# Following a minibinder across the surface of a DUF3343 protein

Our starting design is a minibinder of 87 residues that lays its first two helices against a DUF3343 domain-containing protein from Eggerthellaceae, or possibly just one domain of that protein.

Target: MASFVIAFDSTHAAIAAQEVLKKPPNGADPVRFSVVSTPAEISAGCGISLSFEAETRINALETLALIHEFYQLASLYERVGDACERRFELLGGGLIGW

Starting design: NNEENEENYTEEERAEAREVRRLVRRGTRMALRLAKRARARGDERKEERAIRLLLRLFGVSANLREAPRIRLRKARRIIRALRRLAQ

Predicted starting complex, target first:
Amino acid sequence: MASFVIAFDSTHAAIAAQEVLKKPPNGADPVRFSVVSTPAEISAGCGISLSFEAETRINALETLALIHEFYQLASLYERVGDACERRFELLGGGLIGW
Amino acid sequence: NNEENEENYTEEERAEAREVRRLVRRGTRMALRLAKRARARGDERKEERAIRLLLRLFGVSANLREAPRIRLRKARRIIRALRRLAQ
Repeated sequence: MASFVIAFDSTHAAIAAQEVLKKPPNGADPVRFSVVSTPAEISAGCGISLSFEAETRINALETLALIHEFYQLASLYERVGDACERRFELLGGGLIGW
Repeated sequence: NNEENEENYTEEERAEAREVRRLVRRGTRMALRLAKRARARGDERKEERAIRLLLRLFGVSANLREAPRIRLRKARRIIRALRRLAQ
């Protein structure tokens, strides 16, 4: 399992994205997530982010794709490094170029 | 969201924006399928390339300051690259 964070340009988007993950379109399985303070290392439009786990980066991108269908200004990061040097690696998304 | 961003679009620009959204949805499914298949085969280079194309497609979709005609051209280019990767 790897750990991921999705960051947003607004609080409205972060709140709305939670509903998408709780009840995804087309009968997809709900995605378990935690609401977290946006890590200081991440440049985002609001202080609320969604944290979740996935087995692969592909699975995490499937999660981002669900949100991106409705809210394009969301970016996906992977938590990397150990507890002492935790970093967030940007995988991509809509906040690029803000 | 989309309706607000298209408030001042011409009919042609609205049609182009709708096509961008259609291509982004199709390209997303294509890229995810290719990435999963490449991973199952142990083909790390193809997997990474499919993921990069997906991320570019998300970027095209999100760059709403760019004209719909330009976004459409970029989306079409990405779809062609996905098709080549699928061969």

From the first helix, R25 meets target E69, while L32, A35, K36 and R39 cover target T56, I58 and E62, with a salt bridge from K36 to E62. From the second, E47, I51, L54 and L55 rest against target I58, L61 and L91. Further along, F58 lies over target L64, A65 and H68, S61 hydrogen-bonds to that histidine, and A62 reaches target Q72 and G94.

The structures and binding effects we will see are all model predictions, and experiments might disagree. Each candidate carries mutations in the binder and is compared with the parent sequence, the best design up to that point.

## 1. Positions 25 and 64

Changing R to K at position 25 and L to F at position 64 is predicted to benefit binding, so both mutations carry forward. On the first helix, lysine turns simple contact with target E69 into a salt bridge. In the loop after the second helix, phenylalanine reaches target Q72, where leucine had no lasting partner. Either gain could be responsible.

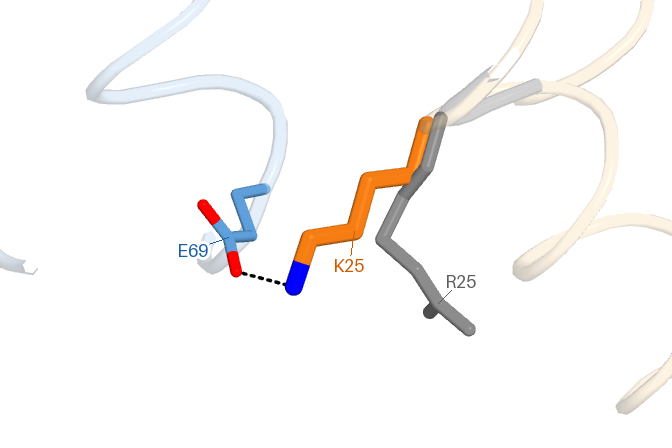
R to K at position 25 beside target E69, with the old side chain gray, the new one orange and the target blue. These views use one predicted model apiece and draw its polar contacts as dashes; the discussion ignores those that don't recur across predictions.

## 2. Positions 55 and 64

The predicted effect of L to Y at position 55 and F to Y at position 64 is a large reduction in binding. On the second helix, Y55 keeps target L91 and trades G92 for L61. Y64 only grazes target Q72, and binder S61 loses its packing against target H68. The added bulk and hydroxyl groups may be hard to accommodate.

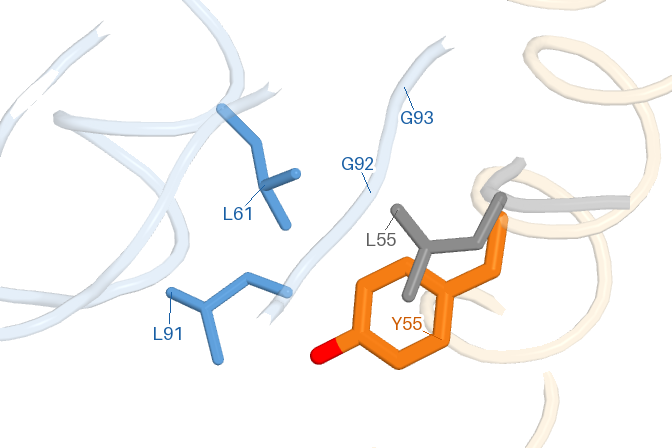
L to Y at position 55, with target L61, L91, G92 and G93.

## 3. Positions 24, 32, 47 and 62

Take V to A at position 24, L to I at 32, E to V at 47 and A to S at 62, and the model suggests a worse binder. A24 gives up a faint touch on target H68, I32 loses target L61, and V47 hardly reaches target I58. S62 keeps alanine's partners, but binder S61 lets go of target H68. Thinner packing probably explains the decline.

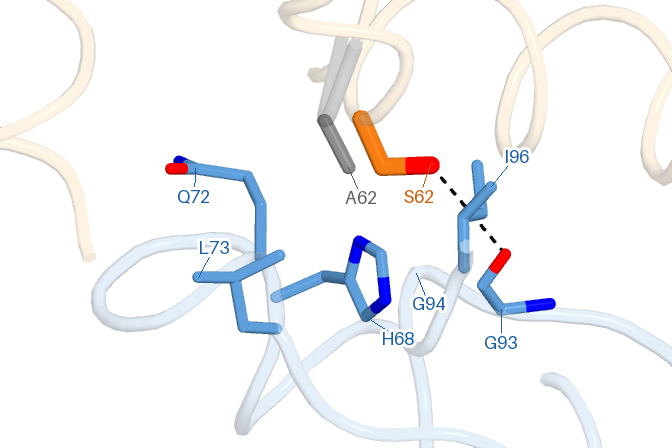
A to S at position 62, with target H68, Q72, L73 and G94 among its neighbours.

## 4. Positions 3 and 62

Changing E to Q at position 3 and A to G at position 62 is expected to help binding, giving us a new parent sequence. Glutamate in the N-terminal loop had no settled partner. Glutamine hydrogen-bonds to target D9 and the backbone of Q72 and L73, and nestles against Y71 and L73. A neutral amide plausibly suits D9, which would repel a carboxylate. G62 makes lighter contact than alanine and may leave useful room, though we cannot separate the two effects.

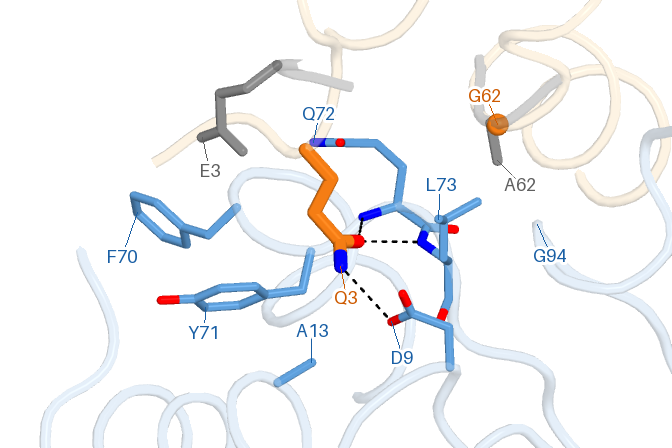
E to Q at position 3 and A to G at 62 near target D9, Y71, Q72 and L73, with the old binder laid onto the new pose.

## 5. Positions 3, 39, 59 and 61

The modelled effect of Q to P at position 3, R to I at 39, G to L at 59 and S to A at 61 is reduced binding. Proline stays against target Y71, Q72 and L73 but loses glutamine's hydrogen bonds. I39 loses target T56, and A61 exchanges a hydrogen bond to target H68 for contact with Q72. L59 finds target I96, apparently too little compensation, as packing also thins around target I58 and L61.

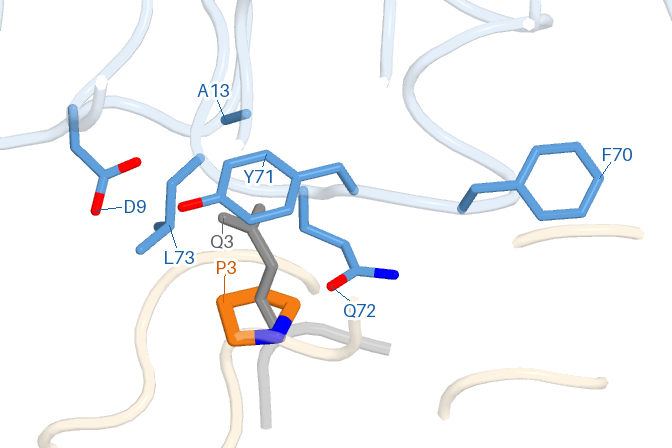
Q to P at position 3, with target D9, Y71, Q72 and L73.

## 6. Positions 25 and 64

With K to P at position 25 and F to K at position 64, we have a far worse predicted binder. Proline removes the salt bridge to target E69 and may distort the first helix. K64 abandons the ring's contacts with target Q72 and L73. Binder Q3, though unchanged, also slips from target D9 and Y71.

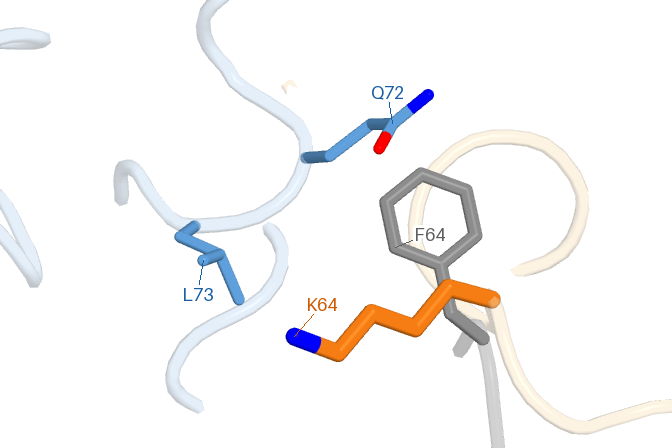
F to K at position 64, with target Q72 and L73.

## 7. Positions 36, 63, 64 and 65

Changing K to R at position 36, N to E at 63, F to M at 64 and R to Y at 65 is predicted to harm binding greatly. Arginine keeps the salt bridge to target E62 but loses lysine's packing against I58 and E62, so charge may be only part of the job. In the loop, M64 retains only target L73, and positions 63 and 65 stop brushing target W98. Binder Q3 again loses target D9.

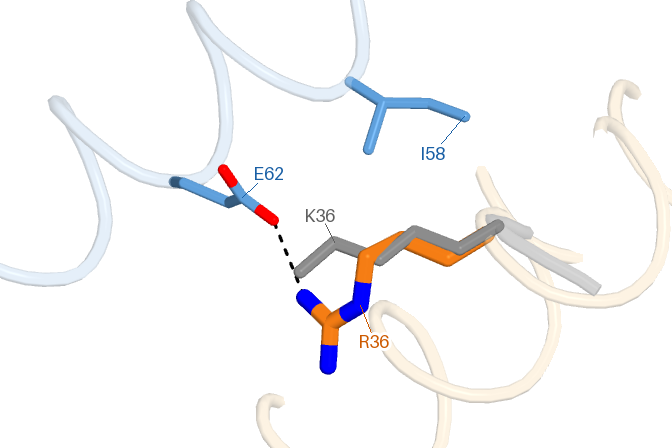
K to R at position 36, with target I58 and E62.

## 8. Positions 32, 39, 58 and 59

The computed effect of L to S at position 32, R to Q at 39, F to N at 58 and G to N at 59 is a steep drop in binding. The model cannot place this candidate reliably, so we can only reason from the old contacts. L32 lay against target E62, R39 against T56 and I58, and F58 across L64, A65 and H68. Smaller polar side chains probably cover those surfaces poorly.

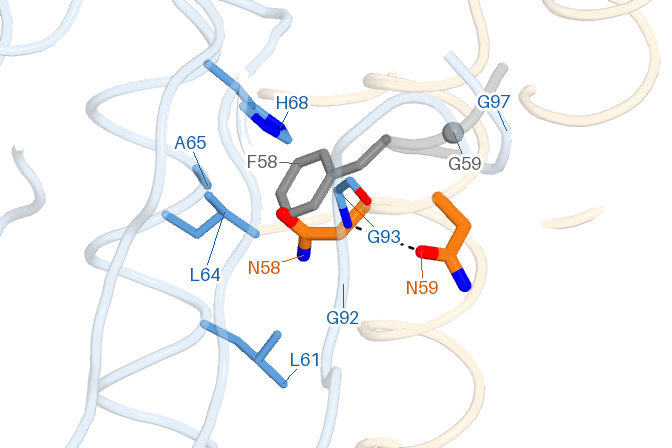
F to N at position 58 and G to N at 59, with target L64, A65, H68 and G93.

## 9. Positions 3, 36, 54 and 63

Combine Q to E at position 3, K to E at 36, L to Q at 54 and N to E at 63, and the prediction is a much poorer binder. Its placement is uncertain. In the parent's arrangement, E3 would face target D9 and E36 would face target E62, inviting repulsion. Q54 would also put a polar group against target L61.

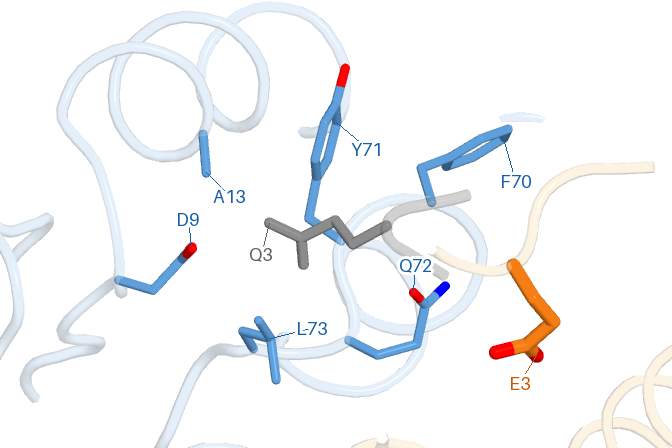
Q to E at position 3 near target D9, Y71 and Q72, with the candidate laid onto the parent's pose.

## 10. Positions 3 and 55

Changing Q to L at position 3 and L to S at position 55 is expected to weaken binding. Leucine lacks glutamine's amide, and position 3 loses its hold on the target. S55 gains a hydrogen bond to the backbone of target L91 but surrenders packing against L61, L91 and G92. The losses seem to outweigh that bond.

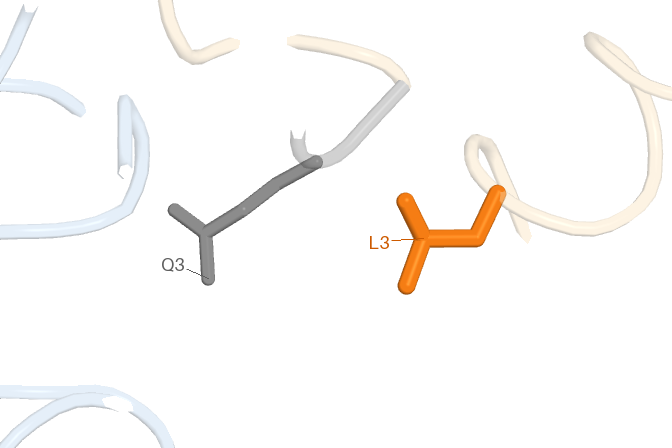
Q to L at position 3, with the old binder laid onto the new pose and no target residue near enough to draw.

## 11. Positions 55, 56, 59 and 78

The predicted effect of L to Q at position 55, R to Q at 56, G to A at 59 and I to L at 78 is improved binding, and all four enter the parent sequence. Q55 gives up leucine's contacts but bonds to the backbone of target L91, as serine did, while also reaching I96. Q56, previously an unengaged arginine, meets target G97 and W98. A59 and the unchanged V60 settle against that tryptophan, and L78 on the third helix skims it. Covering this large aromatic surface plausibly helps, though no one mutation can take the credit.

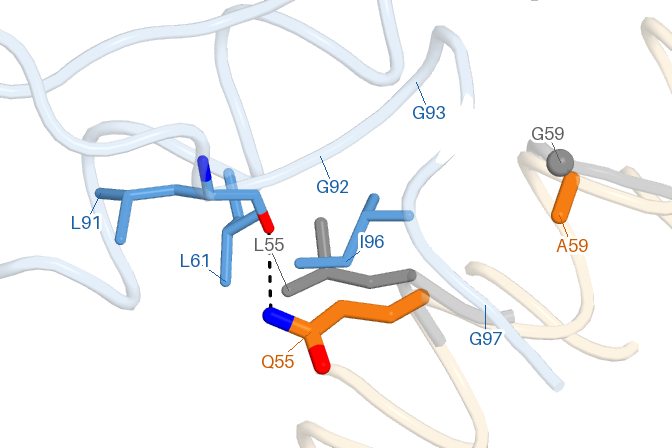
L to Q at position 55 and G to A at 59, with target L91, G93, I96 and G97.

## 12. Positions 25 and 36

With K to S at position 25 and K to I at position 36, the model gives a far weaker binder. Serine still hydrogen-bonds to target E69, and isoleucine still contacts target I58, but the salt bridges to E69 and E62 vanish. This acidic helix seems to favor positive partners. Binder Q3 also loses target D9 and Y71.

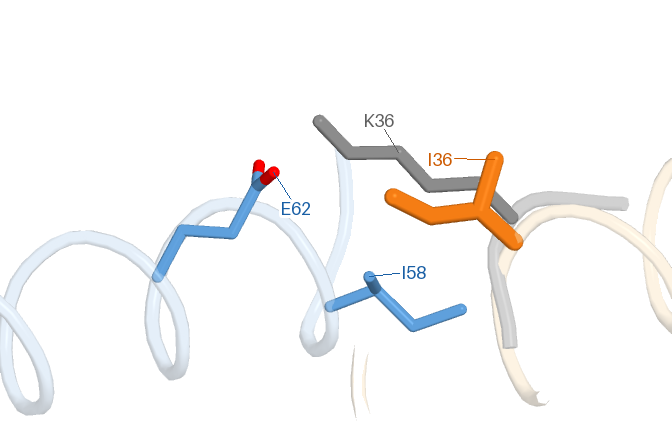
K to I at position 36, with target I58 and E62.

## 13. Positions 29 and 77

Changing R to K at both positions 29 and 77 is predicted to be roughly neutral for binding, and the parent sequence stays. Neither arginine had a lasting target partner. K29 on the first helix just brushes target N26, and K77 on the third remains unengaged. Keeping the charge at these peripheral sites apparently disturbs little.

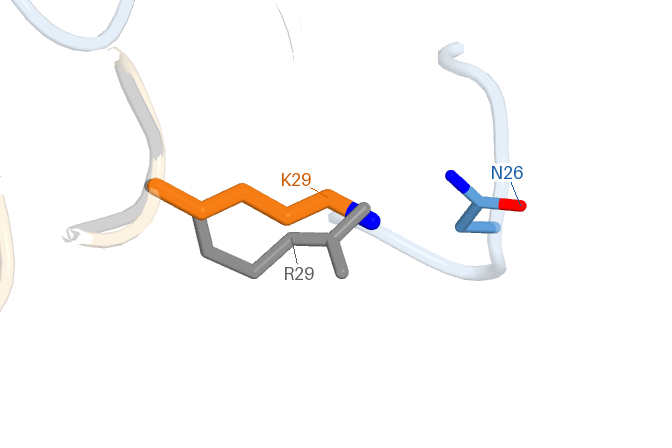
R to K at position 29, with target N26.

## 14. Positions 21 and 32

The expected effect of R to W at position 21 and L to W at position 32 is a severe loss of binding. No dependable arrangement emerges. R21 only skimmed target Q72, whereas L32 fitted against target L61 and E62, where tryptophan may be too large.

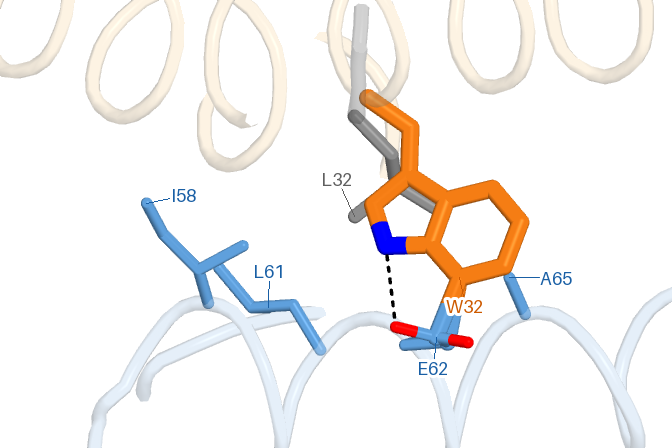
L to W at position 32, with target I58, L61, E62 and A65.

## 15. Positions 36 and 78

Take K to R at position 36 and L to M at position 78, and we get a much worse predicted binder. Arginine again bridges to target E62 while losing I58. M78 drifts from target W98, and binder Q56 releases G97 and W98. Modest chemical changes thus appear to loosen separate parts of the interface.

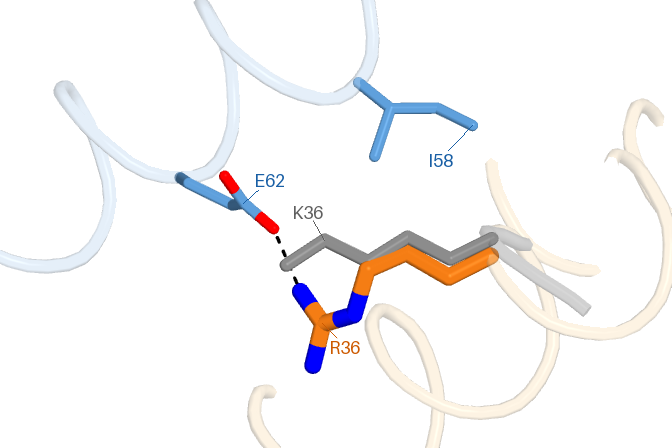
K to R at position 36, shown against target I58 and E62.

## 16. Positions 51 and 62

Changing I to W at position 51 and G to F at position 62 is computed to be highly detrimental to binding. The model offers no trustworthy placement. I51 sat against target I58 and L61, and G62 lay close to target H68, Q72 and L73. Large rings could crowd either site.

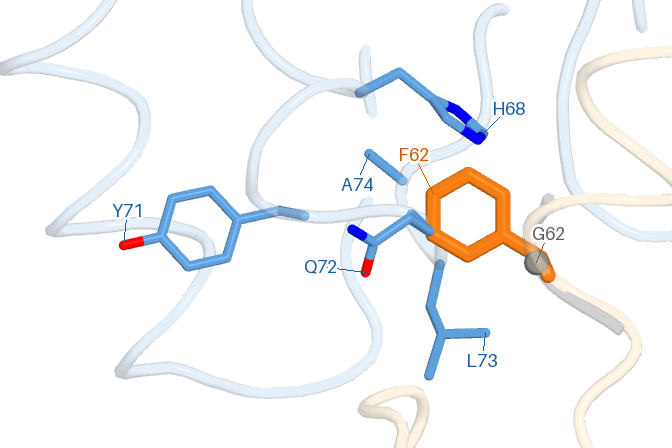
G to F at position 62 near target H68, Q72 and L73, with the candidate laid onto the parent's pose.

## 17. Positions 32 and 61

The modelled effect of L to F at position 32 and S to D at position 61 is a large reduction in binding. F32 adds target I58 and A65 to leucine's partners, and both D61 and binder R21 form hydrogen bonds to target Q72. These gains do not explain the result. The binder shifts, however, and Q3 loses target D9 and Y71, which may cost more.

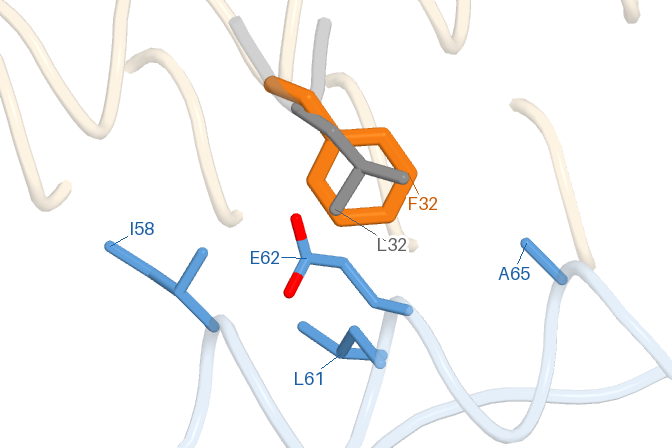
L to F at position 32, with target I58, L61, E62 and A65.

## What this target wants

The best design is candidate 11, which also carries the mutations of candidates 1 and 4. Its interface is modelled with confidence, and its predicted binding is far better than the starting design's.

Final design: NNQENEENYTEEERAEAREVRRLVKRGTRMALRLAKRARARGDERKEERAIRLLQQLFAVSGNFREAPRIRLRKARRLIRALRRLAQ

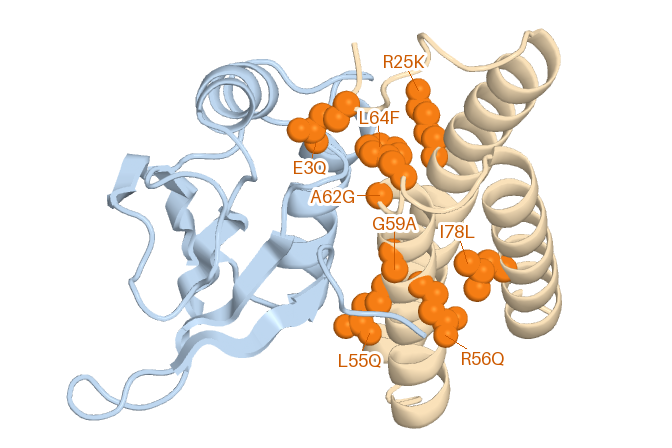
The final complex, with the target pale blue, the binder pale orange and side chains that differ from the start as orange spheres.

Mutations always came in groups, so preferences at single positions are inferences. The predictions favor lysines at binder positions 25 and 36, facing target E69 and E62. They favor keeping L32, A35, I51, L54 and F58 as a hydrophobic surface along the target helix from I58 to H68, flanked by R39 and E47.

At the edges, they favor glutamine at position 3 for target D9 and the nearby backbone, a very small residue at 62, and phenylalanine at 64 against target Q72 and L73. Glutamine at 55 reaches the backbone of target L91, while Q56, A59, V60 and K74 gather around target W98.

The predictions argue against acids facing target D9 or E62, arginine at 36, large rings at 32, 51, 55 or 62, and small polar residues in place of L32 or F58. They also discourage new contacts that come at the expense of the hydrogen bonds made by Q3.